Student: The target is a bacterial CbrC family protein: MINKSDLPEFPYHRDPVESKSVRESDAKCECCGKARGIMYDGVIYSVDDPENICPWCIADGSASEKYDGSFFDAYFVDDNHNNIEVAPKYYPEVFCKTIGFSTYNPIGWWVHCNQPAEFVKRDEPYDMIFECKVCGKRHVIEDLD
The starting minibinder is: RRRRVRWSEVAKVIREYYKAGASAEEILAALREEFSGSDRRLAPHFDILQVIRRFMFRLRRRR

Predicted complex (target, then binder):
């Protein structure tokens, strides 16, 4: 059984275990070559399709760099779901260093108080719950199928 | 009731056809065939060709 405390920190994804983003595996990570017992249970959005990427290589950015990819097909949105510009550093910080979760669509990632919110959890069947890291306000974004 | 198709599954098809040199229109046709009978929808107000073209652009991004 994988506990949240067994994982590296992901400032933008609160509970990757609840999100079913990880699985137990004795395989070696294709990025770092280490067998730490835990693999990412999802895809990297890149030309390549590696099977085994460990959470540590996601968190430190080495997997995104190796495969020239991201763990989300996503864009930043305001409260009205309009695309917005944010400081350039946030795209790699959020989409390239955060362990992914399953979606039905490309998704809007909520921005509030001039920075990306933290993904907290899904509220099935369609809702993604985000929480502002500055003020603690929550916002729902639908991921309709 | 059919299972909903995850975006990662759609992206896999887009990636395969992109690598084979397909256009966005050809990829759309492939998606409709691969997921025919699916209750698949994108977010409201969404042009699926635009989604495909944006994804194709991301696949060719390099520094």
């Amino acid at each position: 059984m994988i506990n949240k405390s067994d994982l590296p920190e992901f400032p933008y994804h609160r509970d990757p275990v609840e999100s079913k983003s990880v699985r137990e595996s004795d395989a070696k990570c294709e990025c770092c070559g280490k067998a730490r017992g835990i693999m990412y249970d999802g895809v990297i959005y890149s030309v390549d399709d590696p099977e085994n990427i460990c959470p540590w290589c996601i968190a430190d950015g080495s997997a995104s760099e190796k495969y020239d990819g991201s763990f989300f097909d996503a864009y930043f949105v305001d409260d009205n779901h309009n695309n917005i510009e944010v400081a350039p550093k946030y795209y790699p910080e959020v989409f390239c260093k955060t362990i992914g979760f399953s979606t039905y669509n490309p998704i809007g990632w909520w921005v509030h108080c001039n920075q990306p919110a933290e993904f907290v959890k899904r509220d099935e069947p369609y809702d993604m719950i985000f929480e502002c890291k500055v003020c603690g306000k929550r916002h729902v974004i639908e991921d309709l199928d | 009731r059919r299972r909903r198709v995850r975006w990662s599954e759609v992206a896999k098809v887009i990636r395969e056809y992109y690598k084979a040199g397909a256009s966005a229109e050809e990829i759309l046709a492939a998606l409709r065939e691969e997921f025919s009978g699916s209750d698949r929808r994108l977010a409201p107000h969404f042009d699926i060709l635009q989604v495909i073209r944006r994804f194709m652009f991301r696949l060719r991004r390099r520094r």

Tutor: Every structure and outcome here comes from computer prediction rather than laboratory measurement.

Student: What happens with binder serine 8 to phenylalanine, arginine 41 to histidine, alanine 43 to threonine and proline 44 to glutamate?

Tutor: Computed binding goes down, with no reliable bound structure. Binder Ser8 originally rests against target Val43, where phenylalanine may be too bulky, but any of the edits could be responsible.

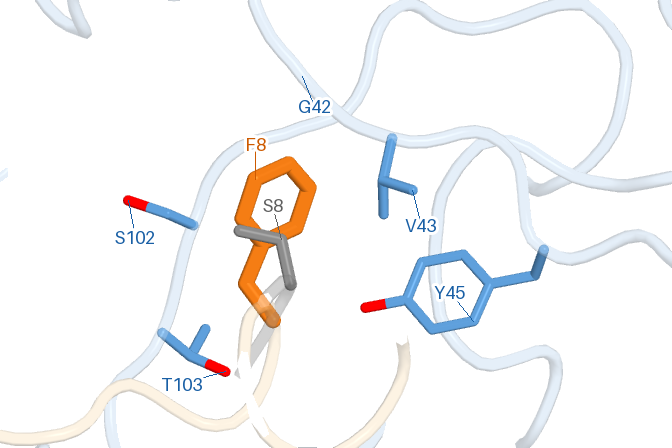
Serine 8 (gray, old) to phenylalanine (orange, new), with target Val43, Ser102 and Thr103 in blue. Throughout, dashed lines are the polar contacts of just the one model drawn; the text counts only contacts that most of the models share.

Student: And arginine 40 to glutamate, valine 51 to arginine, arginine 58 to lysine and leucine 59 to glutamate?

Tutor: This step is predicted to be harmful, and the binder's placement becomes uncertain. Binder Val51 and Leu59 originally touch target Pro106 and Val47, respectively; those nonpolar surfaces may suit charged partners poorly.

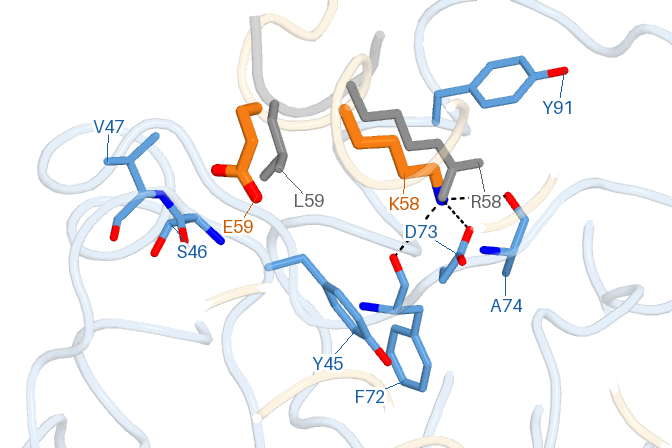
Arginine 58 to lysine and leucine 59 to glutamate, with target Val47 and Asp73.

Student: What about serine 8 to aspartate, leucine 31 to valine, arginine 40 to isoleucine and arginine 58 to tyrosine?

Tutor: Computed binding goes down. Tyrosine cannot keep binder Arg58's salt bridge to target Asp73, though without a dependable pose the cause stays open.

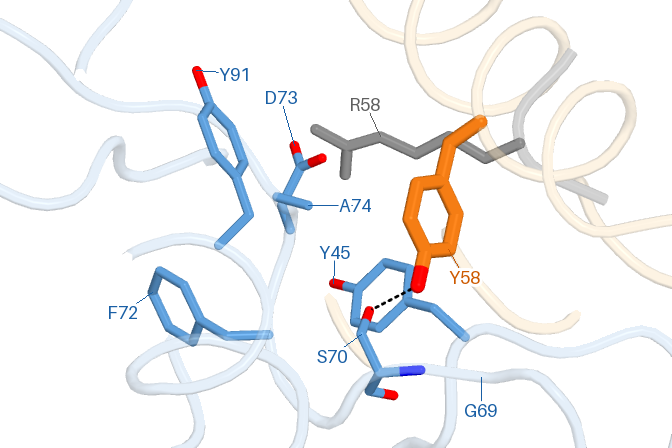
Arginine 58 to tyrosine, with target Tyr45 and Asp73.

Student: Valine 5 to asparagine, alanine 11 to glycine, arginine 15 to alanine and aspartate 39 to leucine?

Tutor: These are predicted to be harmful, leaving no trustworthy complex. Alanine lacks the charge that pairs binder Arg15 with target Asp49, and glycine may loosen the binder's first helix beside target Tyr45.

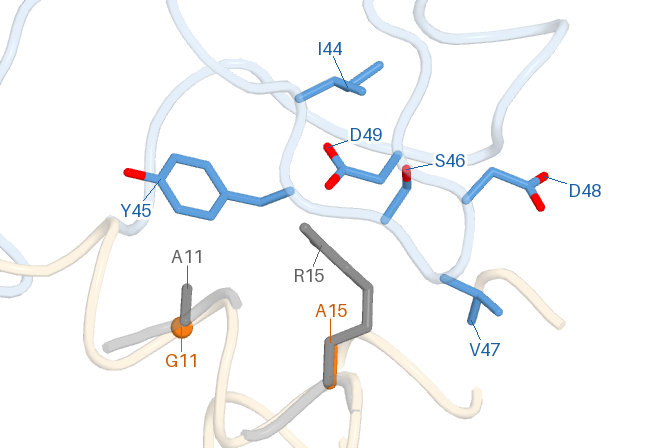
Arginine 15 to alanine and alanine 11 to glycine, overlaid on the earlier pose with target Tyr45 and Asp49.

Student: How about tryptophan 7 to tyrosine and proline 44 to glutamine?

Tutor: Computed binding goes up, so this replaces the start as the current lead. Binder Tyr7 keeps tryptophan's contacts: packing against target Tyr45, Asp73 and Tyr104 through Pro106, a hydrogen bond to Asp73, and backbone pairing with Thr103. Binder Gln44 makes no lasting contact, but nearby Arg41 gains hydrogen bonds to target Tyr104 and Asn105. Removing proline may let that loop adjust.

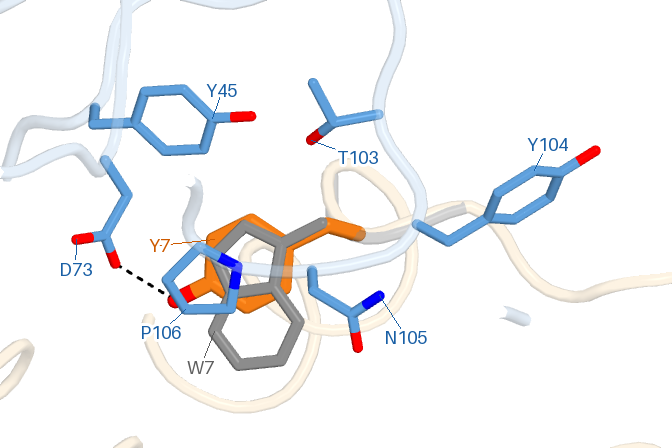
Tryptophan 7 to tyrosine, with target Asp73, Tyr104 and Pro106.

Student: And lysine 19 to methionine, phenylalanine 55 to isoleucine, arginine 58 to leucine and leucine 59 to glutamine?

Tutor: Computed binding goes down sharply, with no clear pose. In the current lead, Phe55, Arg58 and Leu59 meet target Tyr45, Asp73 and Val47, respectively. Changing them together probably undermines the third helix's hold.

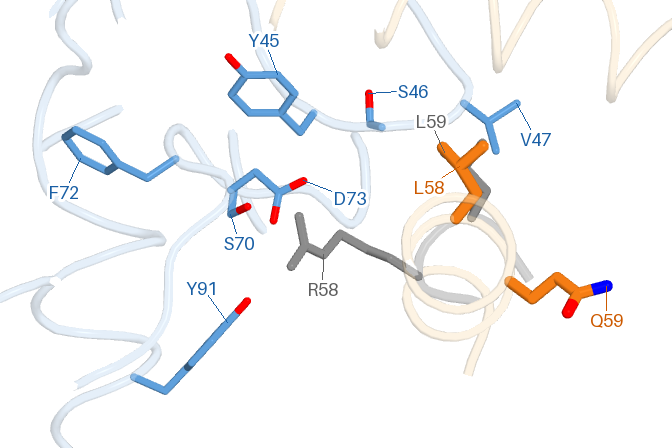
Arginine 58 to leucine and leucine 59 to glutamine, overlaid on the earlier pose with target Val47 and Asp73.

Student: What of alanine 11 to phenylalanine, tyrosine 18 to tryptophan, leucine 42 to isoleucine and arginine 62 to lysine?

Tutor: The set is predicted to be helpful and is carried forward. Binder Phe11 reaches target Val43 as well as Tyr45, perhaps filling space alanine leaves empty. Binder Trp18 grazes target Val47, and binder Lys62 stays against target Asp68. The gain comes despite binder Arg58 losing its salt bridge.

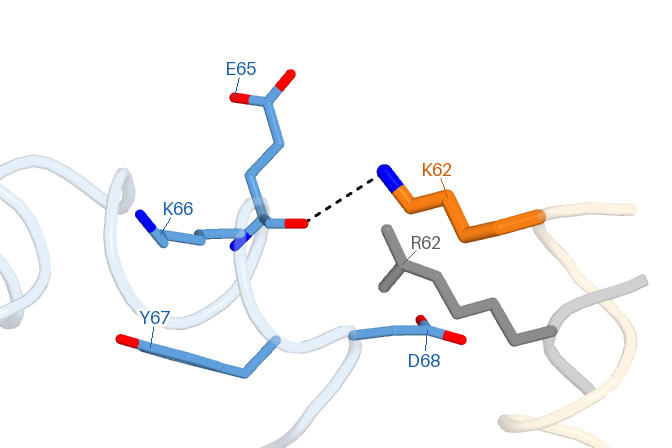
Arginine 62 to lysine, with target Tyr67 and Asp68.

Student: Arginine 6 to isoleucine, tyrosine 7 to serine, serine 8 to glutamate and leucine 59 to methionine?

Tutor: That is predicted to be very harmful, and the binder cannot be placed reliably. Likely costs are losing binder Tyr7's well-surrounded ring and binder Arg6's hydrogen bonds to target Ser102 and Tyr104.

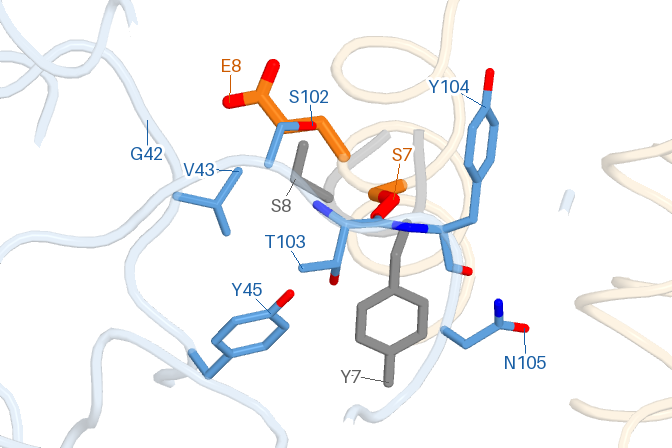
Tyrosine 7 to serine and serine 8 to glutamate, with target Val43 and Tyr104.

Student: What about arginine 6 to glutamine, arginine 15 to leucine, arginine 40 to alanine and arginine 58 to lysine?

Tutor: Computed binding goes down. Binder Gln6 and Leu15 keep some packing, but the arginines' hydrogen bonds vanish, along with the salt bridge to target Asp49. Binder Lys58 also loses the bond to target Ser70. Packing alone seems a poor substitute for these polar links.

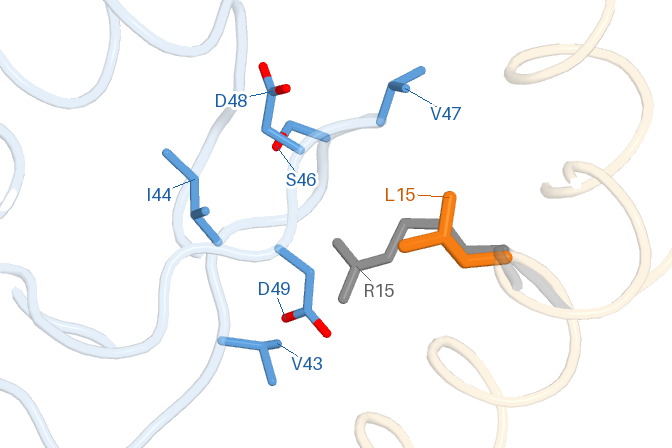
Arginine 15 to leucine, with target Val47 and Asp49.

Student: And serine 8 to glutamate, isoleucine 52 to valine, arginine 58 to phenylalanine and arginine 61 to alanine?

Tutor: Computed binding goes up, making this the current lead. Binder Glu8 adds hydrogen bonds to target Ser102 and Thr103's backbone, binder Phe58 lies against target Tyr45 and Ser46, and binder Lys62 gains a salt bridge to target Asp68. Glu8 also appears in an earlier losing step, so a failed combination need not condemn each member.

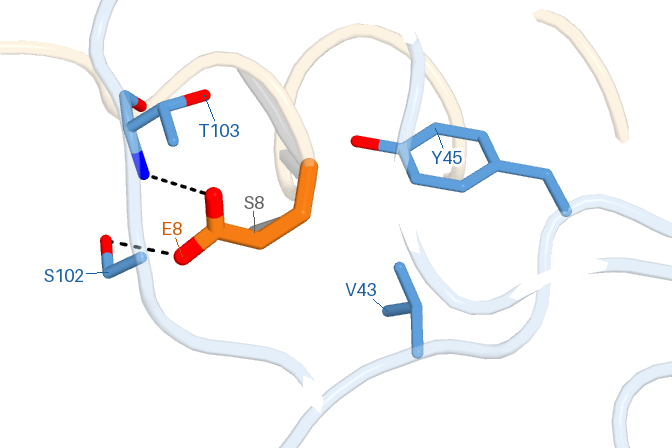
Serine 8 to glutamate, with target Ser102 and Thr103.

Student: How do arginine 4 to tyrosine and phenylalanine 58 to serine fare?

Tutor: They are predicted to be harmful. Binder Tyr4 still touches target Tyr104 and Asp145, but cannot form arginine's salt bridge. Binder Ser58 loses the ring's packing, and Lys62's salt bridge goes too. Either edit could account for the decline.

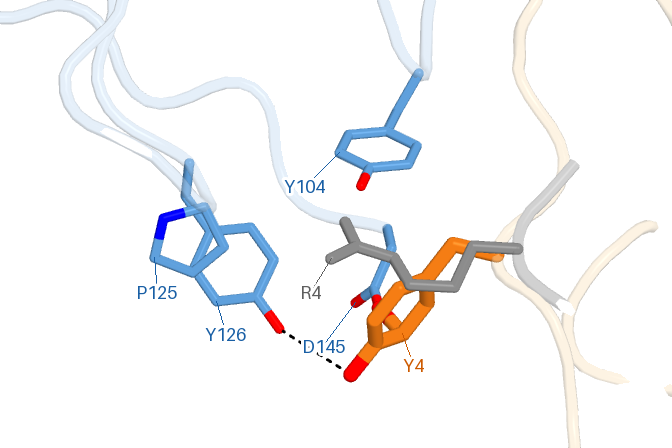
Arginine 4 to tyrosine, with target Tyr104 and Asp145.

Student: Arginine 6 to leucine, tyrosine 7 to proline, arginine 54 to alanine and lysine 62 to arginine?

Tutor: Computed binding goes down steeply, leaving no credible pose. Proline lacks both an aromatic ring and a backbone NH, so it may disrupt packing and the pairing with target Thr103. Alanine also cannot keep binder Arg54's salt bridge to target Asp73.

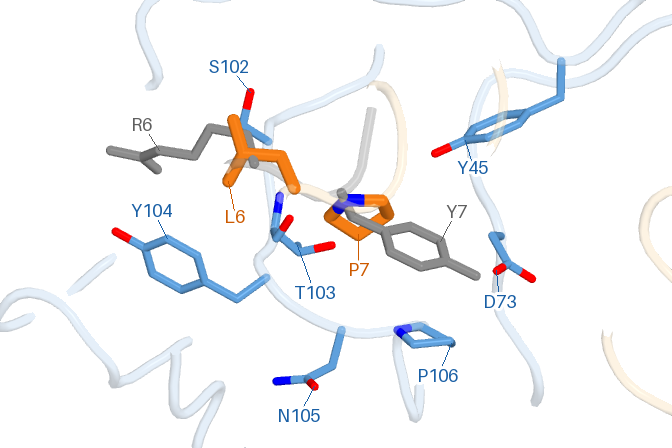
Tyrosine 7 to proline and arginine 6 to leucine, with target Thr103 and Tyr104.

Student: What about tryptophan 18 to tyrosine with lysine 62 to arginine?

Tutor: The pair is predicted to be harmful. Binder Arg62 keeps the polar bonds to target Asp68 but loses lysine's packing there and on target Val47, which binder residue 18 also stops brushing. Preserving charge need not preserve fit.

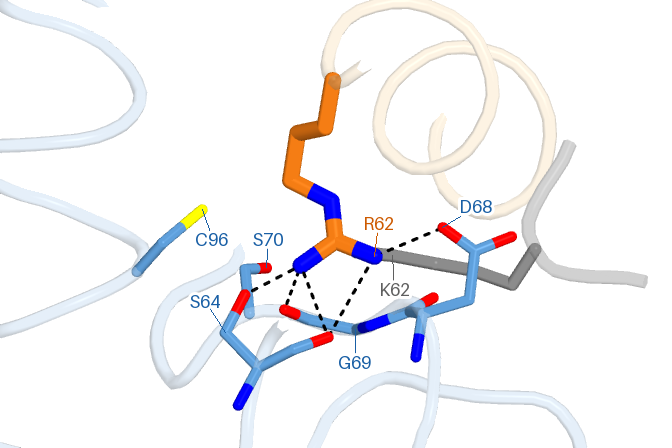
Lysine 62 to arginine near target Asp68, with the old binder overlaid on the new pose.

Student: And arginine 2 to leucine, isoleucine 14 to threonine, serine 38 to glutamine and phenylalanine 57 to alanine?

Tutor: Computed binding goes up, and all four are kept. None of these positions consistently touches the target before or after, so contacts do not explain the gain.

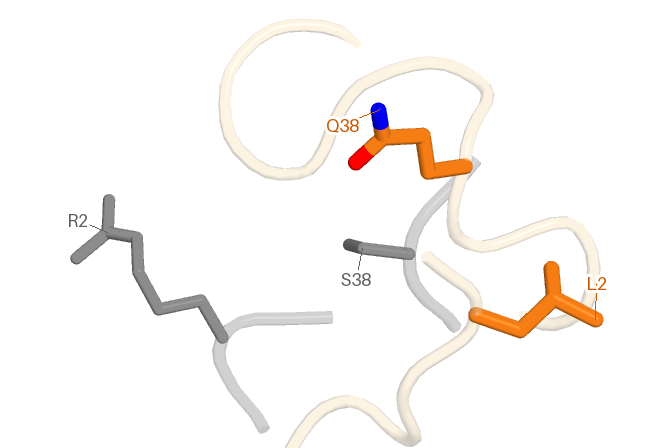
Arginine 2 to leucine and serine 38 to glutamine, with the old binder overlaid on the new pose and no target residue nearby.

Student: What of tyrosine 7 to tryptophan, arginine 15 to asparagine, lysine 19 to phenylalanine and leucine 59 to tryptophan?

Tutor: This step is predicted to be strongly harmful. The new aromatic residues all make contact, and binder Trp7 keeps tyrosine's hydrogen bonds. The likelier cost is binder Asn15, which bonds only to target Val47's backbone, whereas arginine reaches the backbone of target Ile44, Ser46 and Asp48 and pairs with Asp49.

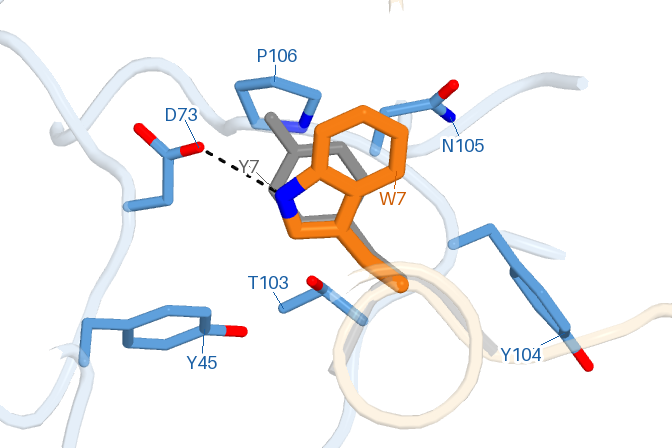
Tyrosine 7 to tryptophan, with target Tyr45, Asp73 and Tyr104.

Student: Glutamate 8 to aspartate, isoleucine 42 to phenylalanine, phenylalanine 55 to isoleucine and lysine 62 to arginine?

Tutor: These are predicted to be harmless but bring no gain, so the current lead stays. Binder Asp8 preserves glutamate's hydrogen bonds. Contacts fade at binder positions 55 and 62, perhaps offset by binder Tyr7 and Phe11 regaining contact with target Tyr45 and Val43.

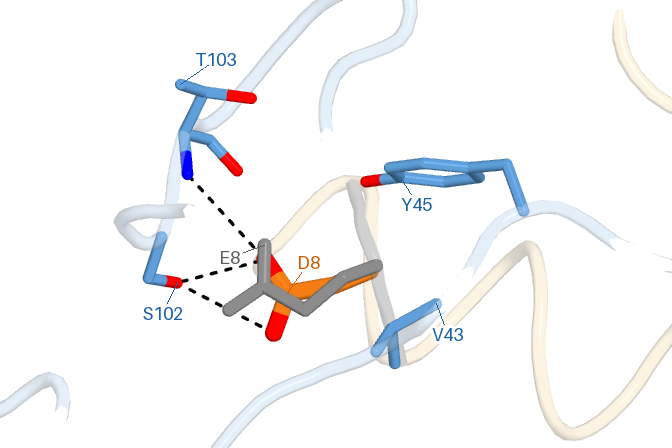
Glutamate 8 to aspartate, with target Ser102 and Thr103.

Student: How about glutamate 16 to arginine, serine 36 to arginine, arginine 40 to isoleucine and aspartate 47 to serine?

Tutor: Computed binding goes up, and the edits are kept. None makes a stable target contact, so the effect looks indirect. Binder Ala43 gains a backbone hydrogen bond to target Asn105, and binder Gln44 meets target Asp145. The added positive charge may also suit this acidic site.

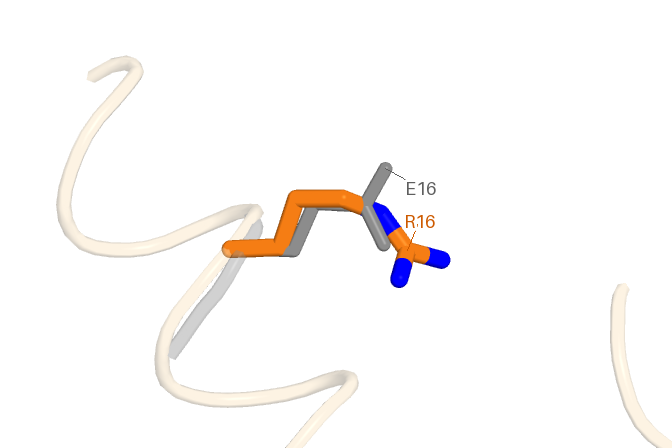
Glutamate 16 to arginine, with no target residue close enough to show.

Student: Which design is best overall?

Tutor: The one from that step, with computed binding far above the start and a confidently predicted interface: RLRRVRYEEVFKVTRRYWKAGASAEEILAALREEFRGQDIRIAQHFSILQVVRRFMAFLRAKR

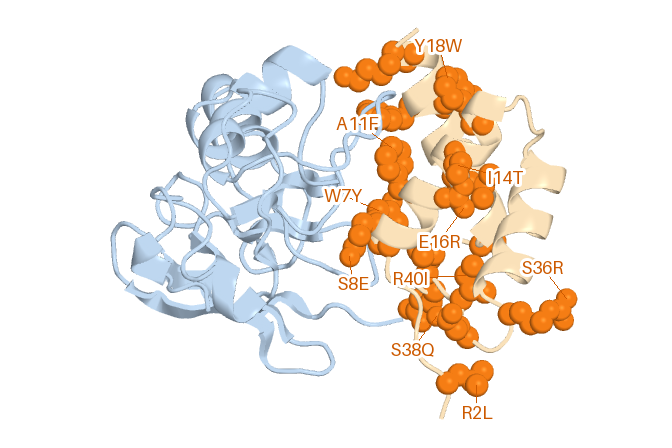
The final complex, with the target pale blue, the binder pale orange and side chains that differ from the start as orange spheres.

Student: What does this target want from a binder?

Tutor: The predictions favor an aromatic hydrogen-bond donor at binder position 7, between target Asp73 and the Thr103 to Pro106 loop. They favor arginine at binder position 15, whose long, branched side chain can bridge target backbone and Asp49. Binder Arg6 and an acidic residue at position 8 add hydrogen bonds around target Ser102.

The favored design covers target Tyr45 and Val47 with nonpolar side chains: binder Phe11, Phe58 and Leu59. Around these, binder Arg4, Arg54 and Lys62 pair with target Asp145, Asp73 and Asp68, respectively.

The predictions argue against serine or proline at binder position 7, replacing binder Arg4, Arg6 or Arg15, and putting serine at 58 or polar residues at 59. Because every step combines edits, each of these preferences remains an inference.